# Shaping a nanobody against signal recognition particle 19 kDa protein

The target, signal recognition particle 19 kDa protein from Thermoprotei: MSRDYKGKKIVIYPQYIDSSIPRSRGRRIPRNIAIPKPRIEEIIEAAEELGLNPKYEESAYPKHWWIKGRIVVDKVGSKLNTLKLIAQKIKDLRK

The starting binder, a nanobody: QVQLVESGGGLVQPGGSLRLSCAASGFTFSDYMMTWVRQAPGKGPEWIAVIYGRIVLYRTDSTKGRFTISRDNAKNTLYLQMTSLKPEDTALYYCAKLDTDGGLFYIDYRGPGTQVTVSS

This is the structural model for those sequences.
């Protein structure tokens, strides 16, 4: 639930832009715009190059030898537009 | 094989400063997220900060403004600059290489740690 980022930022998960999975499994952009099996590092790098200020936001419990959280980026236009931009940048970086 | 070796710990007075270093080898350092994690006696681990490339992705509130994570890819070295040290900062400080799965960050490898003791 990403309620805290109205109008300024979005949460992005790898599945949102993953062409190897169907929309029912979490893809949020058209398959032909998505990229196969994006890595979280690629999303961070793409967002940084686009000037979207990627940040990791931990969920609640940093008391373990593992940590759960999410990547938050600045929004450009709509959430959908931002996801498409990041997916395209990853495609460019893979070249 | 992956190797992480921390250094720069020691005994320091309250208000003092230390710079921790972590020499990395056995993997392509620049490709991975890195972290500093500390553990005081009788407490669970506390993640201090996470960095990818030059991008600081996470900082814990308890050390924000006093500790700065950074790295030098040319030297395969991770740093933690610590200032305004308090007795509560006394802990074993570990450098760790991260991996990810499904939105979780895991410690893939960690070093043996370097002791920081803040005492009068």
């Amino acid at each position: 639930m990403s309620r805290d980022y109205k109008g300024k930022k979005i949460v992005i998960y790898p599945q949102y832009i993953d062409s190897s999975i169907p929309r029912s499994r979490g893809r949020r952009i058209p398959r032909n715009i998505a990229i196969p099996k994006p890595r979280i590092e690629e999303i961070i790098e793409a967002a940084e190059e686009l000037g979207l200020n990627p940040k990791y936001e931990e969920s609640a419990y940093p008391k373990h030898w593992w940590i759960k959280g999410r990547i938050v980026v600045d929004k450009v236009g709509s959430k959908l537009n931002t996801l498409k931009l990041i997916a395209q940048k990853i495609k460019d970086l893979r070249k | 094989q992956v190797q992480l070796v921390e250094s720069g710990g020691g005994l320091v007075q309250p208000g003092g400063s230390l710079r921790l270093s972590c020499a990395a080898s056995g993997f392509t350092f620049s490709d991975y997220m890195m972290t500093w994690v500390r553990q005081a006696p009788g407490k669970g681990p506390e993640w201090i900060a996470v960095i990818y490339g030059r991008i600081v992705l996470y900082r814990t509130d308890s050390t924000k403004g006093r500790f700065t994570i950074s790295r030098d890819n040319a030297k395969n070295t991770l740093y933690l600059q610590m200032t305004s040290l308090k007795p509560e900062d006394t802990a074993l400080y570990y450098c760790a290489k991260l991996d990810t799965d499904g939105g979780l960050f895991y410690i893939d490898y960690r070093g043996p740690g370097t002791q920081v003791t803040v005492s009068s």

The site spans a target helix bearing I40, E41, I44, E45 and E48, strands bearing Y56 and G69 to I71, and a loop around W65. The nanobody's binding loops, CDR1 to CDR3, meet the helix and strands, while its framework gathers around target W65. Numbering is sequential along each chain, without an antibody scheme.

All structures and outcomes here are computed, and none has been measured. Each candidate makes replacements in the working design, the best binder so far.

## 1. Y58F + L104V + Y106W

Q: Does Y58F + L104V + Y106W make a better or a worse binder?

A: A better one, by prediction, and it becomes the working design. In CDR3, the larger W106 rests against target I67, where tyrosine only grazed target W66, and V104 keeps the contact with target K68. In CDR2, F58 stays on target Y56 but loses the hydrogen bond to target E58. No replacement can be credited alone.

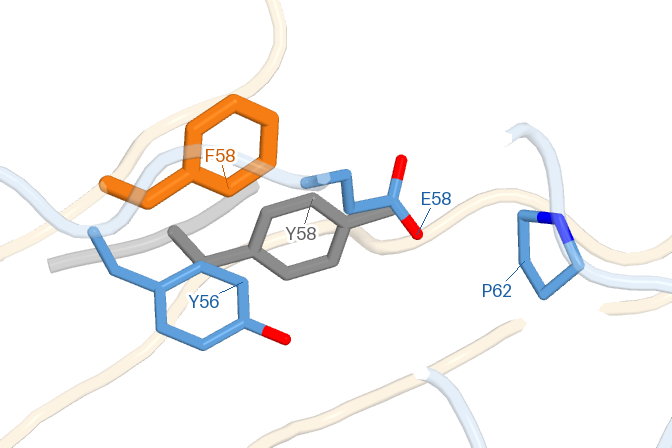
Y58F beside target Y56, E58 and P62, with the old side chain gray, the new one orange and target residues blue. Only one of the repeated predictions is pictured each time, with dashes for its possible hydrogen bonds; the discussion ignores those that don't recur across predictions.

## 2. L57T + G102L + F105L

Q: What verdict would you give L57T + G102L + F105L?

A: Unfavourable; predicted binding goes down. In CDR2, the smaller, polar T57 keeps its backbone hydrogen bond to target Y56 but stops packing against target P54, K55 and Y56. In CDR3, L102 hardly reaches the target, and L105 moves its backbone bond from target G69 to I67. The whole pose shifts, obscuring the cause.

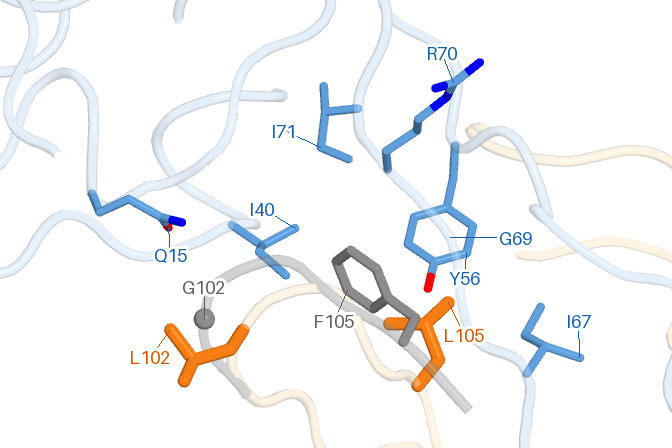
F105L and G102L with target Q15, Y56, I67 and G69.

## 3. L57Q + L98W + W106L

Q: Does L57Q + L98W + W106L disrupt association with the target?

A: Yes, severely in the prediction, which finds no reliable pose. Glutamine puts a polar group where leucine lay against target I44 and P54. In CDR3, W98 adds bulk near target Y56, and L106 removes the ring that met target I67. Any of these could contribute.

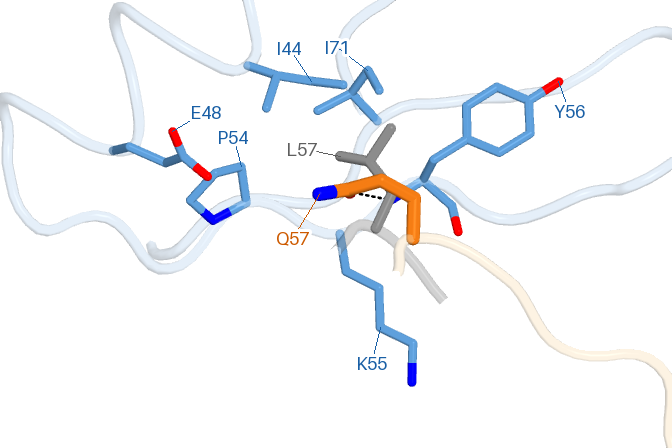
L57Q with target I44, P54, K55 and Y56.

## 4. F105L

Q: Does F105L alone make the binder stick better?

A: Yes, it improves predicted binding and is carried forward. Phenylalanine touched target I40, Y56, G69 and I71. Leucine keeps target Y56, and its backbone bonds to target K68 instead of G69, while binder M33 gains contact with target E41. A smaller hydrophobic side chain may let the loop settle more comfortably. This suggests that candidate 2 suffers from its other replacements, or from the combination.

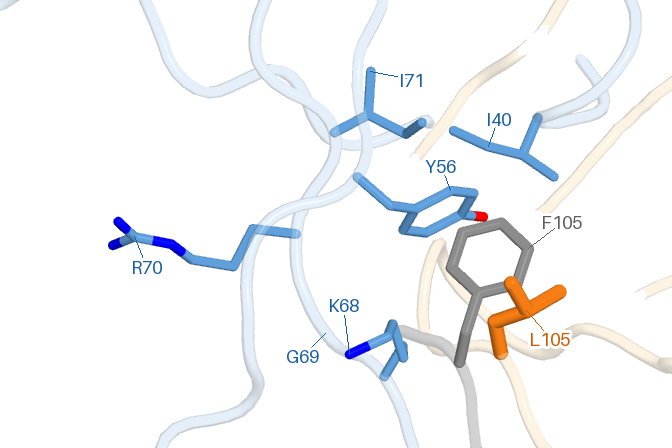
F105L with target I40, Y56, K68, G69 and I71.

## 5. Y52P + L57F + T100A

Q: Is Y52P + L57F + T100A a neutral change?

A: No, it is predicted to be very detrimental, and the binder cannot be placed with confidence. Proline removes the CDR2 tyrosine that hydrogen-bonded to target E45, and it constrains the backbone. F57 brings a rigid ring to leucine's place by target I44, and A100 shortens the CDR3 side chain that met target I40. Their effects cannot be separated.

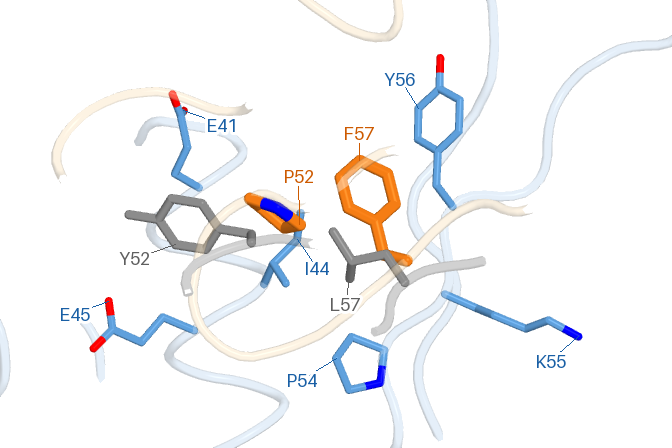
L57F and Y52P with target E41, I44, E45 and Y56.

## 6. M33L + F58Y + V104L

Q: Does M33L + F58Y + V104L leave less affinity than the working design has?

A: No, predicted affinity rises, and all three are kept. In CDR1, methionine touched target E41, I44 and Y56, whereas L33 rests on I44 alone. Y58 stays against target Y56 but leaves target K68, which L104 and W106 now both lie against. Leucine's longer reach at 104 may help by covering the lysine's hydrocarbon stem, though its share is not isolated.

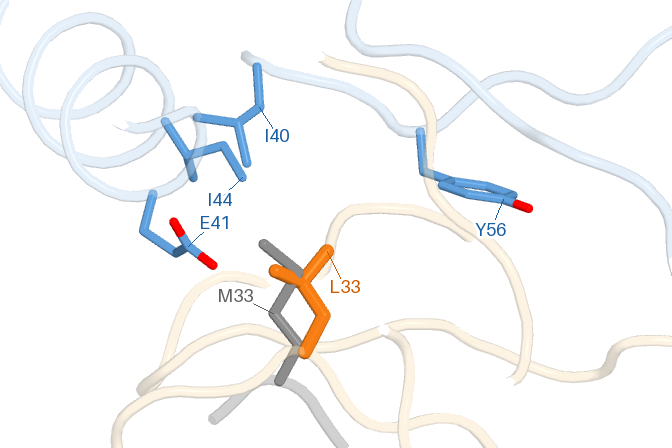
M33L with target I40, E41, I44 and Y56.

## 7. G103V

Q: Does G103V turn this into a better or a worse binder?

A: A worse binder, as modelled. This CDR3 glycine only brushed the target. Valine presses against target Y13, K68, G69 and R70 and adds a backbone hydrogen bond to target Y56. However, binder L33 leaves target I44, binder V50 leaves target Y56, and binder Y52 loses its bond to target E45. Filling this space seems to lever other loops away.

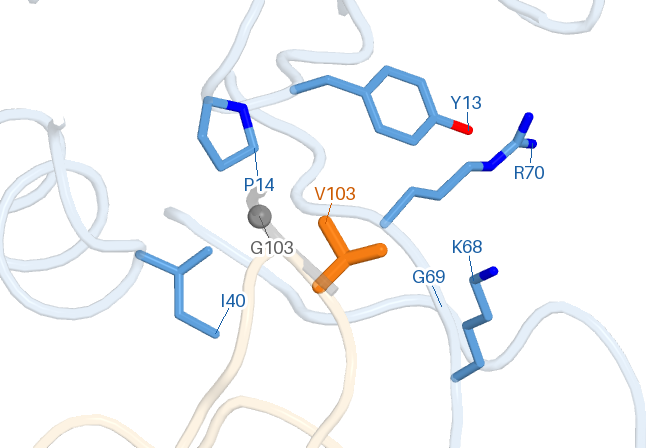
G103V with target Y13, K68, G69 and R70.

## 8. L33I + I55Y + G103A

Q: What is your verdict on L33I + I55Y + G103A?

A: Strongly unfavourable; predicted binding falls and no dependable pose emerges. I33 moves a branch closer to the backbone beside target I44. In CDR2, Y55 puts a large ring where isoleucine met target I44 and E48. A103 adds a methyl group where valine fares poorly. Crowding is plausible, but its source is unclear.

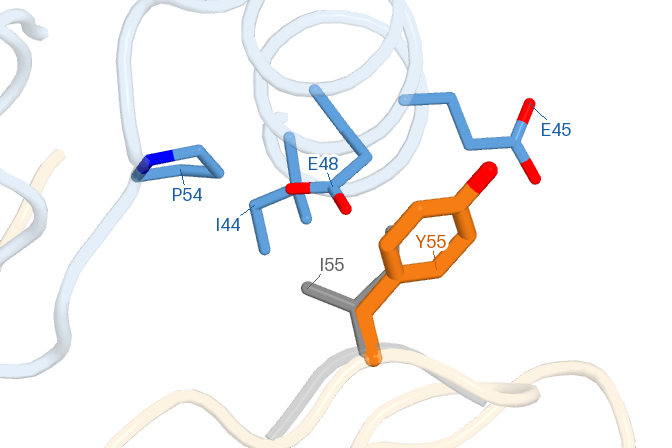
I55Y, laid onto the earlier design's pose, with target I44, E45, E48 and P54.

## 9. V50L + L57Y + L105M

Q: Does V50L + L57Y + L105M disrupt association?

A: Yes, modelled association is badly disrupted, leaving the pose uncertain. Binder V50 in CDR2, L57 and L105 all lay against target Y56. Each replacement is larger or longer, so together they may overfill the space around that ring.

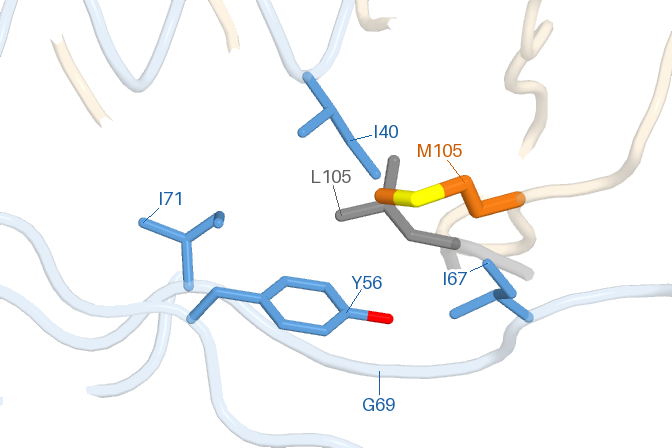
L105M with target I40, Y56, G69 and I71.

## 10. G102W + L105D + W106E

Q: In your view, does G102W + L105D + W106E make the binder stick better?

A: No, predicted binding is far worse, with no trustworthy pose. D105 puts a charge where leucine met target Y56 and I71, and burying it is probably costly. E106 might in principle pair with target K68, but it gives up the ring that lay there. W102 adds considerable bulk near target Y13, P14 and Q15.

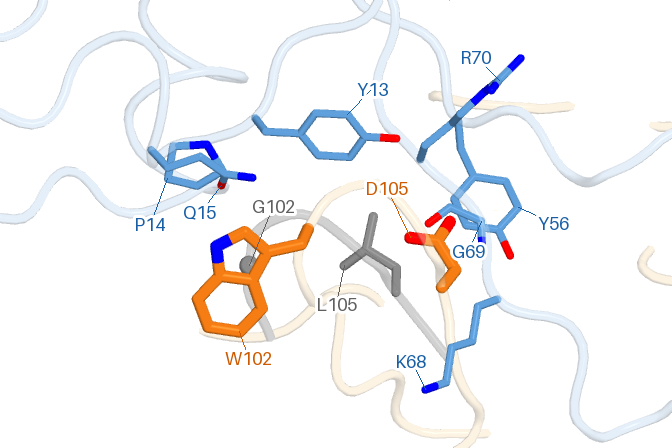
L105D and G102W, laid onto the earlier design's pose, with target Y13, P14, Q15, Y56 and G69.

## 11. Y52H

Q: Is Y52H neutral as far as binding goes?

A: No, it is computed to be very detrimental. Histidine keeps tyrosine's contacts with target E41 and E45, including the hydrogen bond to E45, and also reaches target I44. The contacts do not explain the loss.

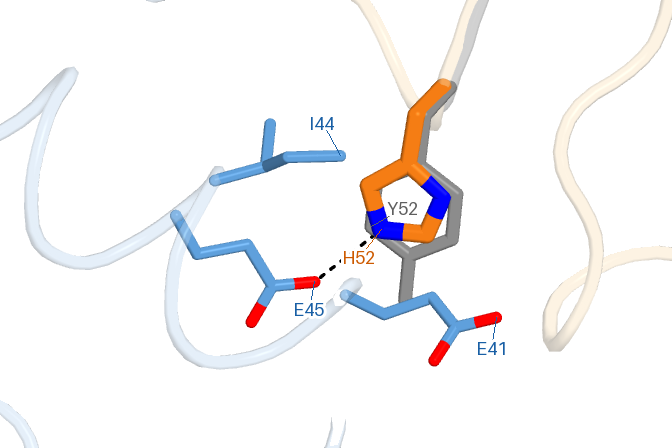
Y52H with target E41, I44 and E45.

## 12. Y52F

Q: Does the Y52F candidate retain less affinity than the working design?

A: Yes, it is predicted to retain less. The ring still lies against target E41 and E45, but without the hydroxyl the bond to E45 is gone. Since histidine keeps that bond and fares worse still, the position probably benefits from tyrosine's particular ring and hydroxyl together.

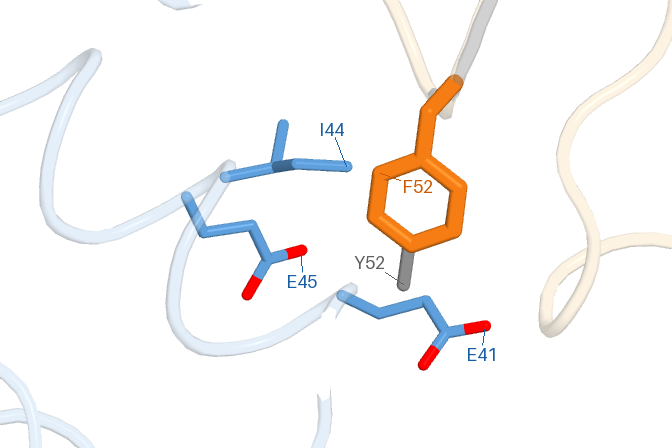
Y52F with target E41, I44 and E45.

## 13. G103L

Q: Would you expect a better or a worse binder from G103L?

A: A far worse one, by prediction. Where glycine made only glancing contact, leucine meets target Y13, P14, G69 and R70, and its backbone bonds to target Y56 and G69. Yet binder L33, V50 and Y52 lose their packing against target I44, Y56 and E45, respectively. As with valine, local gains appear to cost the fit elsewhere.

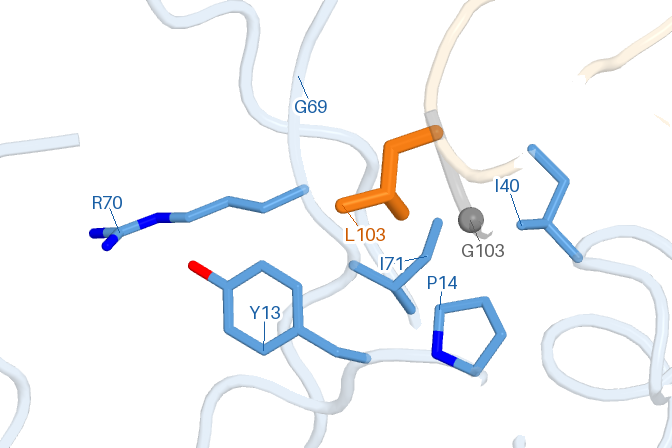
G103L with target Y13, P14, G69 and R70.

## 14. L33Y

Q: How would you judge L33Y?

A: Very unfavourable; computed binding drops sharply, and no convincing pose remains. Leucine sat against target I44 on the helix. Methionine is also accommodated here, so tyrosine's rigid, polar-tipped ring is probably too large.

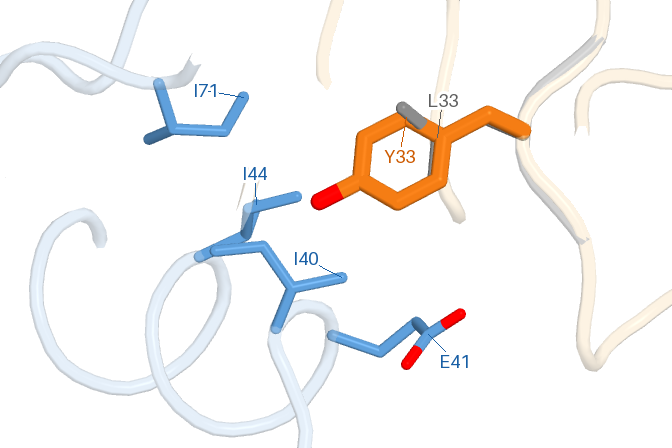
L33Y, laid onto the earlier design's pose, with target I40, E41, I44 and I71.

## 15. V50L + G102I + W106L

Q: Does V50L + G102I + W106L disrupt association?

A: Yes, greatly, according to the prediction. L50 still meets target Y56, I102 finds no lasting partner, and L106 rests on target W66 where tryptophan lay on K68. Binder L105 loses both its backbone bond to target G69 and its contact with target I71. Binder W47 gains contacts along the target loop, apparently too little to offset a disturbed CDR3.

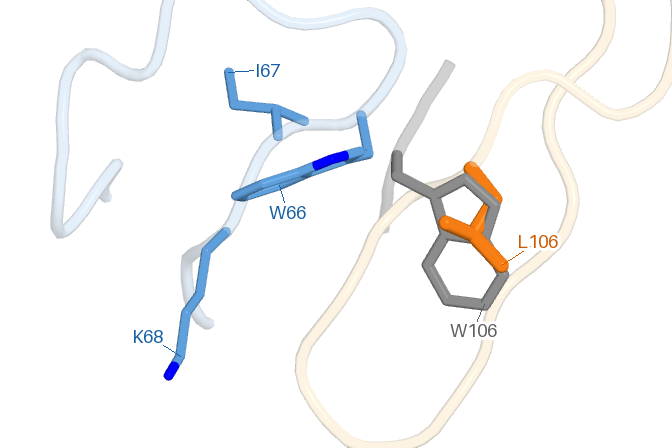
W106L with target W66, I67 and K68.

## 16. I55V + V56P + L104R

Q: Does I55V + V56P + L104R help the binder stick?

A: No, it makes predicted binding much worse. The shorter V55 keeps target E48 but loses I44, while its neighbour P56 gains a backbone hydrogen bond to target K55. R104 reaches target W66 and stays beside target K68, where like charges may repel. The pose shifts, with binder L33 losing its packing against target I44, and binder V50 and L57 theirs against target Y56.

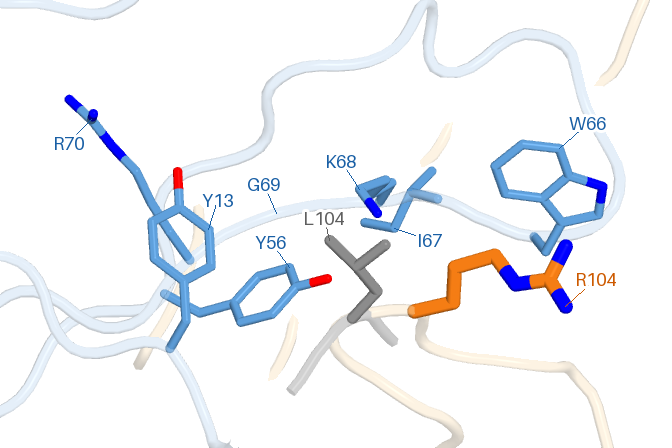
L104R with target Y56, W66, I67 and K68.

## What this target wants from a binder

The best design is candidate 6, which differs from the start by M33L + F105L + Y106W. It is predicted to bind far better than the start, with a confidently modelled interface.

Its sequence: QVQLVESGGGLVQPGGSLRLSCAASGFTFSDYLMTWVRQAPGKGPEWIAVIYGRIVLYRTDSTKGRFTISRDNAKNTLYLQMTSLKPEDTALYYCAKLDTDGGLLWIDYRGPGTQVTVSS

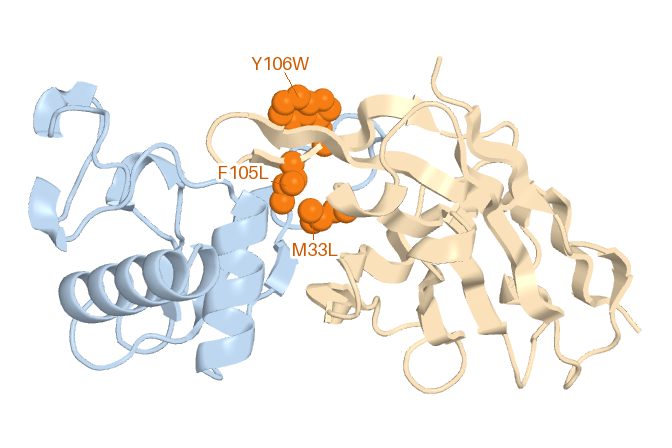
The final complex, with the target pale blue, the binder pale orange and side chains that differ from the start as orange spheres.

The predictions favor moderately sized hydrophobic side chains around target I44 and Y56, supplied by binder L33, V50, I55, L57 and L105, with Y58 alongside. Binder L57 and L105 also form backbone hydrogen bonds to target Y56 and G69. Binder L104 and W106 cover target K68, while binder V37, Q39, P45, Y94, I107 and R110, never varied here, surround target W65.

Single replacements give the firmest predicted preferences: leucine over phenylalanine at binder position 105, leucine over tyrosine at 33, tyrosine at 52 facing target E41 and E45, and glycine at 103. Combined replacements argue more tentatively against replacing binder L57, enlarging V50 or G102, or putting charges at 104 to 106. Above all, the predictions favor preserving the fit against target I44 and Y56 over adding contacts that disturb it.